Nanobody variants against a STAS domain-containing protein from Oscillatoriales

The site on this target poses a mixed chemical problem. Leu50, Met51, Phe54, Leu82, Leu85 and Ile88 form a greasy helical surface that a binder has to cover, while Asn46, Asn47, Thr83 and Gly84 bring polar side chains or exposed backbone that want hydrogen-bonding partners. The binder is a nanobody, a single antibody domain that reaches its target mostly through three loops, CDR1 to CDR3. Residues are numbered sequentially along each chain. Structures and outcomes here are all computed, with each call on binding resting on a score of the modelled interface, and nothing has been measured.

Target, STAS domain-containing protein: MALLIRPSNDFNKKNSSLLQKKLQKILATRSEHCCVVDLASLNSINNYGLMTLFALRRIAKKNDCNLYLINLNDSVKYCLELTGLDQIFEVKQKSRQTHLNSEILCH
Starting nanobody: QVQLQESGGGLVEAGGSLRLSCLGSGLISNFLFVGWFRQAPGKEREFVASIIFIFDFTNYADSVKGRFTISRDNAKNTVYLQMSSLKPEDTAVYYCAGEQERRGRVWGQGTQVTVSS

The predicted pose of the binder on its target:
């Protein structure tokens, strides 16, 4: 199964730090091969958003876990395209399965 | 509102080098990032390189890795694209663009680079 991370709003210093600590703790106690970040609640990406995405990628990579992004709005998607980060982060389509218990298109 | 202006384009022989500059009319250190893009005749604009200012992270399109280097000089309020080992396929109008966190995106007007064989 895959780990699902769902931030509730745009990133700031506090929520970024808390999310990083939470992911580190989960991956220290669970063997996950896939981590999905659901960005549906982000209106835009800011400096903390950029820093957080890189930090989550580093944490996932350290734990042999693949990181995927889903549900980018047009603004966030365009930001990844303008930076070329769409070549670094894998953007995936969310599964349409009716049971939402971390059903992820992780291969 | 900060505006961006490219300079340094021109005609160069294959294997040659050029340095492009992207100058801001105001402080660009407050941008999230600056990127370079290019558009050849009849083609869509494509990503070339970017620098993310918060931690100076640089990123490159596969077609230019090892040949192009993006950098910045905050004192001169400028982002550079050093292009080396140029190929005819690098012929395009080159644009710089950036994004201010709460003010949106800014594009330059472009500078022509022509690489002759």
């Amino acid at each position: 199964m895959a780990l699902l991370i769902r931030p509730s709003n745009d990133f700031n210093k506090k929520n970024s730090s808390l999310l990083q600590k939470k992911l580190q703790k989960i991956l220290a106690t669970r063997s996950e091969h896939c981590c999905v970040v659901d960005l549906a609640s982000l209106n835009s990406i800011n400096n903390y958003g950029l820093m957080t995405l890189f930090a989550l990628r580093r944490i996932a990579k350290k734990n042999d876990c693949n990181l995927y992004l889903i549900n980018l709005n047009d603004s966030v998607k365009y930001c990844l395209e303008l930076t070329g980060l769409d070549q670094i982060f894998e953007v995936k389509q969310k599964s349409r399965q009716t049971h939402l218990n971390s059903e992820i298109l992780c291969h | 509102q900060v505006q961006l202006q490219e300079s340094g384009g021109g005609l160069v022989e294959a294997g040659g080098s050029l340095r492009l500059s992207c100058l801001g009319s105001g402080l660009i250190s407050n941008f999230l990032f600056v990127g370079w893009f290019r558009q050849a005749p009849g083609k869509e604009r494509e990503f070339v390189a970017s620098i993310i200012f918060i931690f100076d992270f640089t990123n490159y399109a596969d077609s230019v890795k090892g040949r192009f280097t993006i950098s910045r000089d905050n004192a001169k309020n400028t982002v550079y694209l050093q292009m080396s080992s140029l190929k005819p396929e690098d012929t395009a109008v080159y644009y710089c663009a950036g994004e201010q966190e709460r003010r949106g995106r800014v594009w330059g007007q472009g500078t022509q680079v022509t690489v002759s064989s």

In the starting model, CDR2 covers much of the helical surface, with Phe55 and Phe57 both against target Phe54. Phe33 in CDR1 sits on Cys79, Leu82 and Thr83, and Ser50 and Asn59 hydrogen-bond to target backbone. This design is the first current lead. Each variant is built on the current lead and replaces it only if predicted to bind better.

1. With p.Phe33Tyr+p.Phe57Val, binding is predicted to come out far weaker than for the current lead, which stays. Phe33 (CDR1) rests on target Cys79, Leu82 and Thr83, and Phe57 (CDR2) on Phe54 and Ile88. The model cannot place the variant reliably, so its new contacts are unknown. Tyrosine adds a polar hydroxyl and valine gives up a ring, and either change may be at fault.

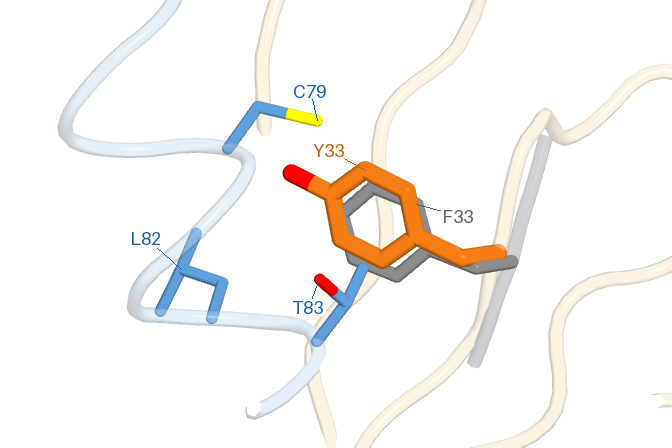
Close-up of p.Phe33Tyr with target Cys79, Leu82 and Thr83 in blue, the old side chain in gray and the new one in orange. Dashes in these pictures mark polar contacts in a single prediction; the discussion ignores those that don't recur across predictions.

2. After p.Leu32Phe+p.Arg105Phe, the binder is predicted to hold on to the target much more loosely than the current lead does, so neither mutation is kept. Leu32 (CDR1) lies against target Asn46 and Asn47. Arg105 (CDR3) touches Tyr78 and Leu82, and its side chain hydrogen-bonds to the backbone of Ser75. No trustworthy placement emerges for the variant. Two bulky rings may be hard to fit, though the pair cannot be separated.

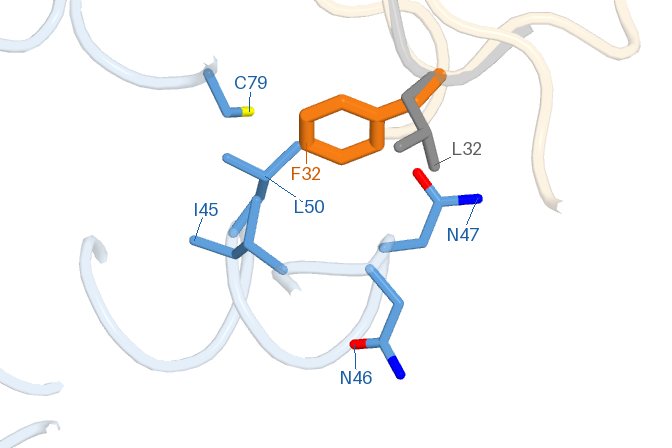
Close-up of p.Leu32Phe, laid onto the earlier design's pose, near target Ile45, Asn46, Asn47, Leu50 and Cys79.

3. Incorporating p.Phe55Val+p.Glu101Ile is predicted to leave affinity about where it was, and the current lead stays. Val55 (CDR2) still covers target Met51 and Phe54, as Phe55 did. In CDR3, Glu101 sits against Asn46, whereas Ile101 only grazes Asn47, and Arg105 loses its hydrogen bond to the Ser75 backbone. The smaller Val55 apparently still offers enough greasy surface, which may help explain the even result.

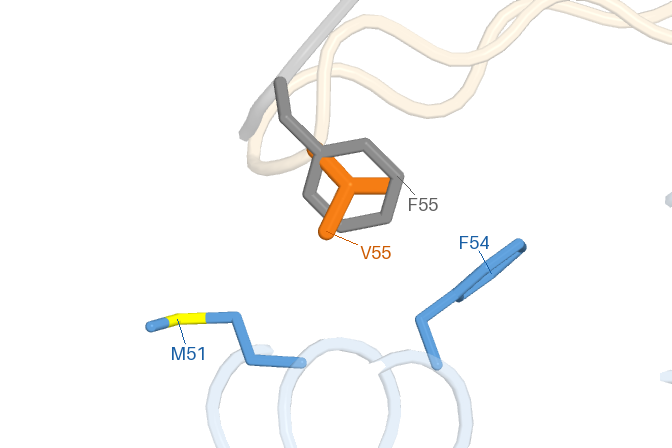
Close-up of p.Phe55Val with target Met51 and Phe54.

4. Honestly, the p.Ile52Leu mutant looks like a large step backward in the predictions, and the current lead is unchanged. Ile52 (CDR2) touches target Phe54 and Leu85, but the variant has no dependable modelled position. Leucine is as greasy as isoleucine and the same size, so the likely issue is shape: its branch sits one carbon further out.

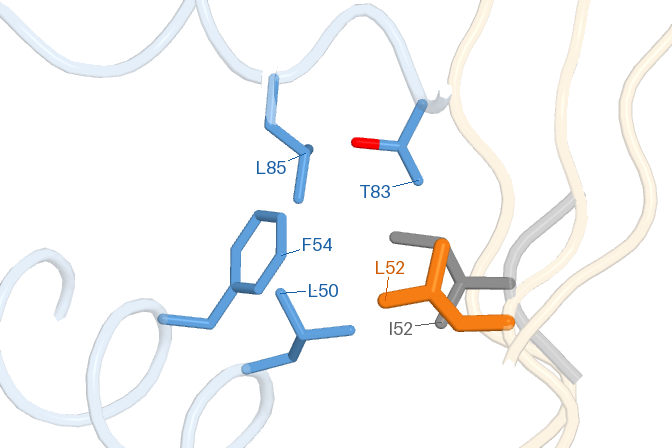
Close-up of p.Ile52Leu with target Leu50, Phe54, Thr83 and Leu85.

5. Probably, p.Leu32Asn leaves the binder binding the target less tightly, by the model's estimate, and the mutation is dropped. Asn32 keeps target Asn47 but loses Asn46. Around it, Phe33 gains Leu50 and Ile52 gains Asn47 and Leu50, while Phe47 loses Leu82, Ile52 loses Leu85 and Phe55 loses Phe54. A polar amide seems a poor stand-in for a greasy side chain here, even beside two target asparagines.

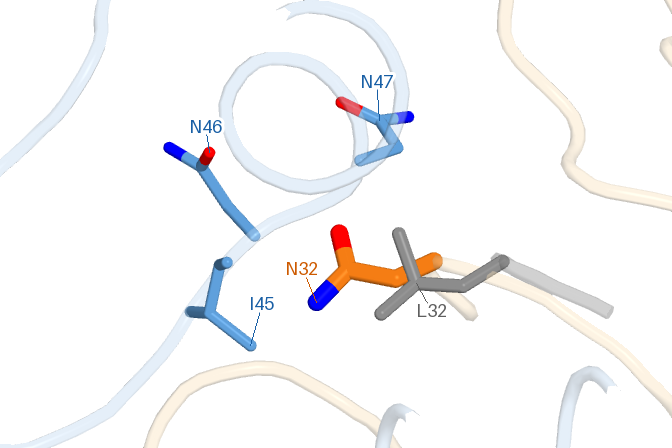
Close-up of p.Leu32Asn with target Ile45, Asn46 and Asn47.

6. With p.Phe57Gly, binding is predicted to come out weaker than for the current lead, which carries on as before. Phe57 (CDR2) covers target Phe54 and Ile88, and Gly57 makes no lasting contact with the target. Framework residue Phe47 also loses Leu82. Glycine has no side chain with which to cover this greasy patch, which probably accounts for the loss.

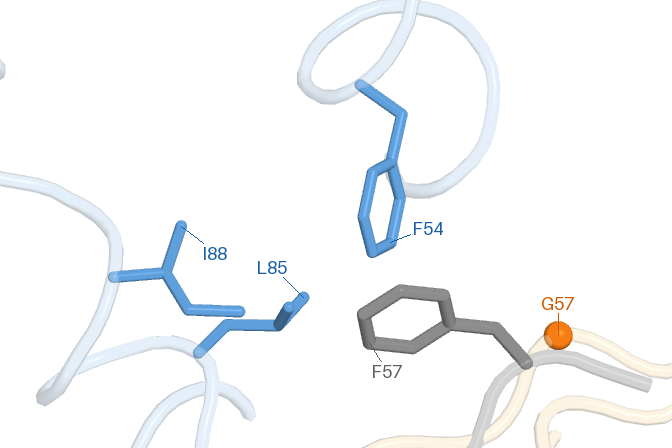
Close-up of p.Phe57Gly with target Phe54, Leu85 and Ile88.

7. After p.Leu32Ser+p.Arg105Ile, the binder is predicted to hold on far more loosely than the current lead does, and both mutations are discarded. Leu32 gives up its greasy contact with target Asn46 and Asn47 for a small polar side chain. Arg105 gives up the charged group that reaches the Ser75 backbone beside Tyr78 and Leu82. The variant's pose is too uncertain to read, so the two effects stay tangled.

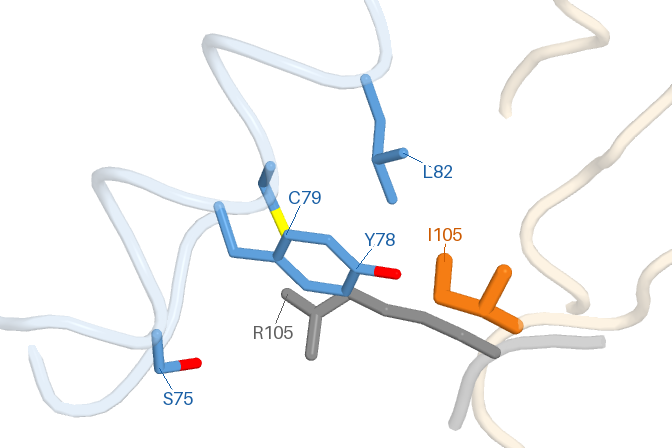
Close-up of p.Arg105Ile with target Ser75, Tyr78, Cys79 and Leu82.

8. Incorporating p.Ser50Lys is predicted to reduce affinity sharply, and the current lead stands. Ser50 (CDR2) is small, touches target Thr83 and hydrogen-bonds to its backbone through its side chain. The model finds no reliable position for the lysine variant. A long, charged side chain is probably too large for a spot that serine fills while meeting the backbone.

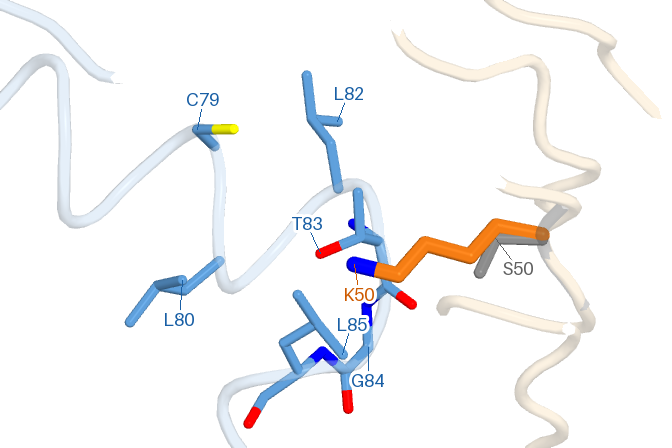
Close-up of p.Ser50Lys, laid onto the earlier design's pose, near target Cys79, Leu80, Leu82, Thr83, Gly84 and Leu85.

9. Honestly, the p.Leu32Met mutant looks like an improvement in the predictions, and it becomes the current lead. Met32 (CDR1) touches the same two target residues as Leu32, Asn46 and Asn47. The contact list therefore does not show where the gain comes from. Methionine keeps the position greasy while being longer and more flexible, which may let it fit better.

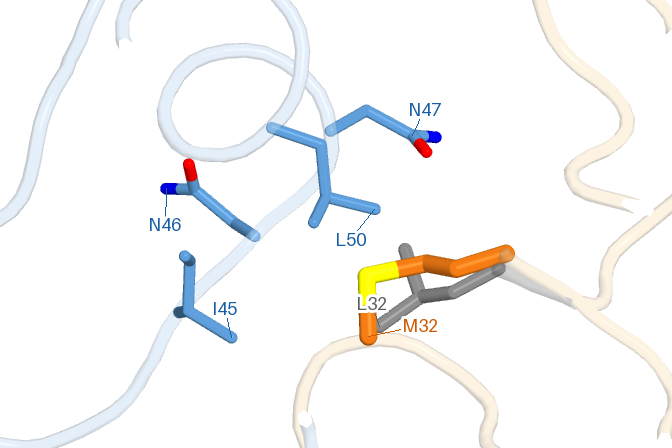
Close-up of p.Leu32Met with target Ile45, Asn46, Asn47 and Leu50.

10. Probably, p.Phe33Leu+p.Phe57Val leaves the binder binding the target much less tightly, as modelled, so the lead with Met32 remains. Both positions lose an aromatic ring: Phe33 from target Cys79, Leu82 and Thr83, and Phe57 from Phe54 and Ile88. The new pose is not dependable. The smaller side chains may cover too little surface, but the model cannot say which substitution matters more.

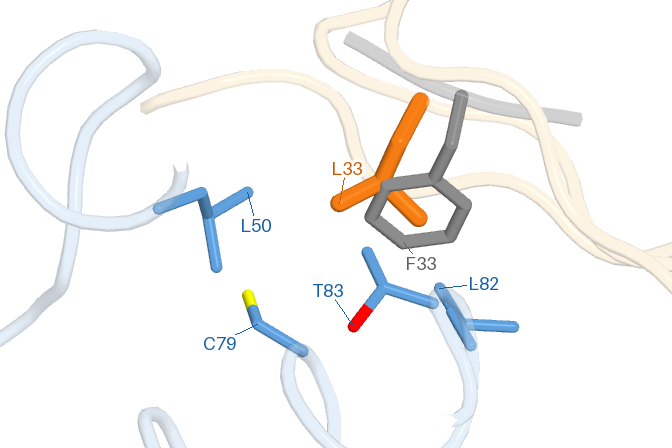
Close-up of p.Phe33Leu with target Leu50, Cys79, Leu82 and Thr83.

11. With p.Met32His, binding is predicted to come out far weaker than for the current lead, and Met32 is retained. Met32 lies against target Asn46 and Asn47, while the histidine variant cannot be placed with confidence. Histidine swaps a flexible, greasy chain for a rigid, polar ring, which likely suits this spot poorly.

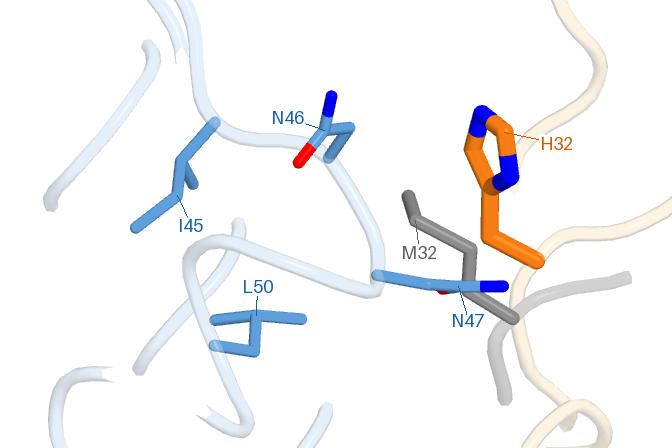
Close-up of p.Met32His with target Ile45, Asn46, Asn47 and Leu50.

12. After p.Phe55Leu, the binder is predicted to hold on to the target more tightly than the current lead does, and Leu55 joins Met32 in the new lead. Leu55 (CDR2) keeps both of Phe55's target contacts, Met51 and Phe54. In CDR3, the side chain of Glu101 gains a hydrogen bond to the backbone of Asn47. A compact greasy side chain seems sufficient at 55, and the added polar contact may contribute.

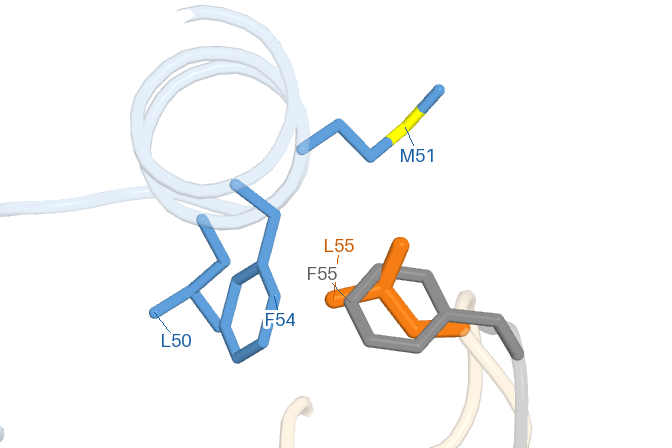
Close-up of p.Phe55Leu with target Leu50, Met51 and Phe54.

13. Incorporating p.Phe33Met is predicted to reduce affinity greatly, and Phe33 stays in the lead. Met33 still reaches target Cys79, Leu82 and Thr83, but Glu101 loses its hydrogen bond to the Asn47 backbone. That single loss hardly seems enough to explain so large a drop. The missing aromatic ring may matter in ways a list of contacts does not capture.

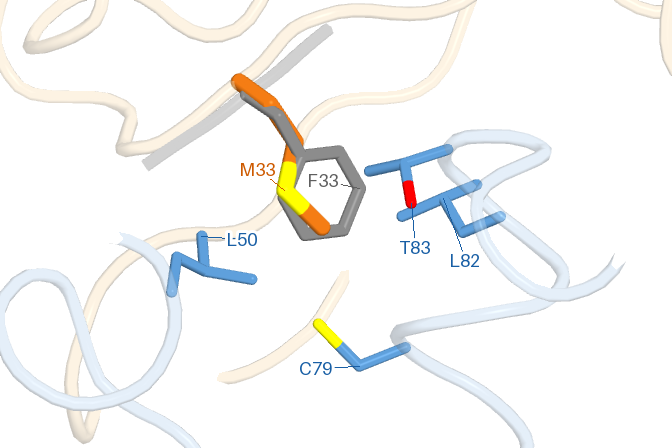
Close-up of p.Phe33Met with target Leu50, Cys79, Leu82 and Thr83.

14. Honestly, the p.Leu55Gly mutant looks like a large step backward by prediction, and Leu55 is kept. Leu55 covers target Met51 and Phe54, and Gly55 has no lasting contact. Ile52 gains Leu50, but Phe33 loses Cys79, Phe57 loses Ile88 and Glu101 loses its hydrogen bond to the Asn47 backbone. Removing the side chain leaves greasy surface uncovered, which probably drives the result.

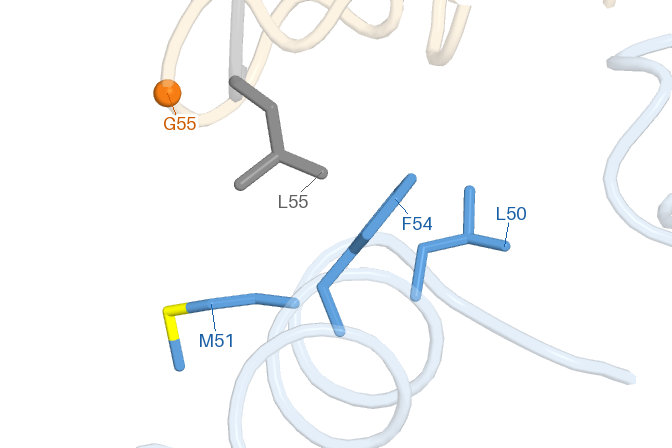
Close-up of p.Leu55Gly with target Leu50, Met51 and Phe54.

15. Probably, p.Ile52Ala leaves the binder binding the target far less tightly, on the computed ranking, and the current lead is unchanged. In this lead, Ile52 touches target Thr83 and Leu85. The alanine variant has no reliable pose. Alanine is greasy but much smaller, so it likely leaves space unfilled.

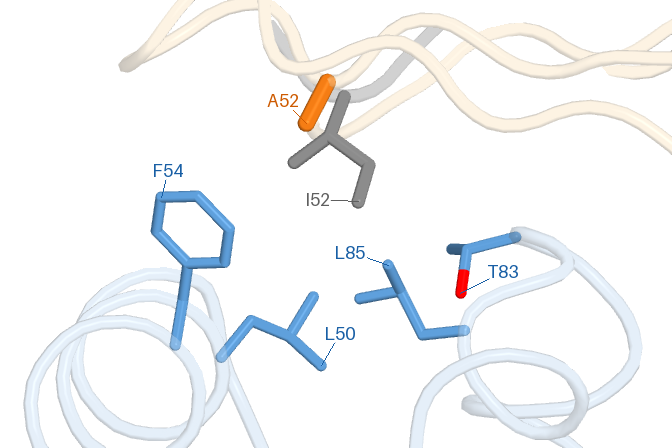
Close-up of p.Ile52Ala with target Leu50, Phe54, Thr83 and Leu85.

16. With p.Glu99Gln+p.Arg105Pro, binding is predicted to come out stronger than for the current lead, and both mutations are carried forward. Gln99 (CDR3), like Glu99, only grazes target Cys79 and Leu82. Pro105 keeps Arg105's contacts with Tyr78 and Leu82; the lead's Arg105 had already lost its hydrogen bond to Ser75. Elsewhere, Met32 gains Leu50 and Glu101 gains a hydrogen bond to Asn47. Removing two charges near a partly greasy surface may help, but the shares of the two mutations are unknown.

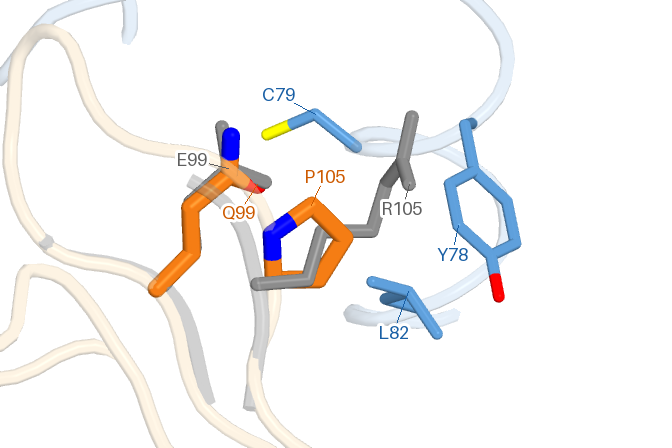
Close-up of p.Glu99Gln+p.Arg105Pro with target Tyr78, Cys79 and Leu82.

The overall best design is this last variant, carrying p.Leu32Met+p.Phe55Leu+p.Glu99Gln+p.Arg105Pro. It is predicted to bind far better than the starting nanobody, and its interface is modelled with confidence.

Final nanobody: QVQLQESGGGLVEAGGSLRLSCLGSGLISNFMFVGWFRQAPGKEREFVASIIFILDFTNYADSVKGRFTISRDNAKNTVYLQMSSLKPEDTAVYYCAGQQERRGPVWGQGTQVTVSS

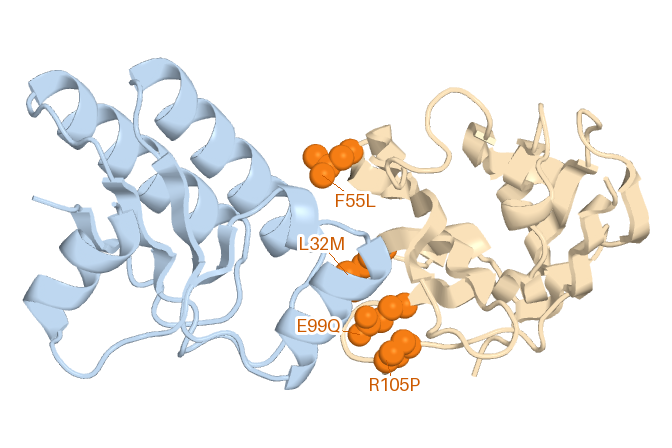
The whole final complex, with the target in pale blue, the binder in pale orange and the side chains that differ from the start as orange spheres.

What this target wants from a binder

The predictions favor a greasy core ringed by a few well-placed polar contacts. At 32, they favor a flexible, nonpolar side chain: methionine beats leucine, while asparagine and histidine each fall short alone. Phenylalanine and serine also fail there, but only alongside changes at 105. Position 33 favors phenylalanine, since methionine alone costs a great deal; tyrosine and leucine were tried only together with p.Phe57Val.

In CDR2, position 52 favors isoleucine over both leucine and alanine, so shape and size both seem to count. Position 55 needs a greasy side chain but not a ring: leucine does well and glycine does badly. Position 57 favors phenylalanine over glycine, while valine's part in two poor pairs is unresolved. Position 50 favors small serine over lysine, and Asn59, never varied, holds the backbone of Thr83 and Gly84 through its side chain.

In CDR3, Glu101 is worth keeping for its hydrogen bonds around Asn47, though the one variant that replaced it, paired with p.Phe55Val, came out about even. Proline at 105 looks favorable together with glutamine at 99, whereas phenylalanine and isoleucine at 105 appear only in poor pairs. Overall, the predictions advise against bare glycine on the greasy patch, polar side chains at 32 and a long charged one at 50.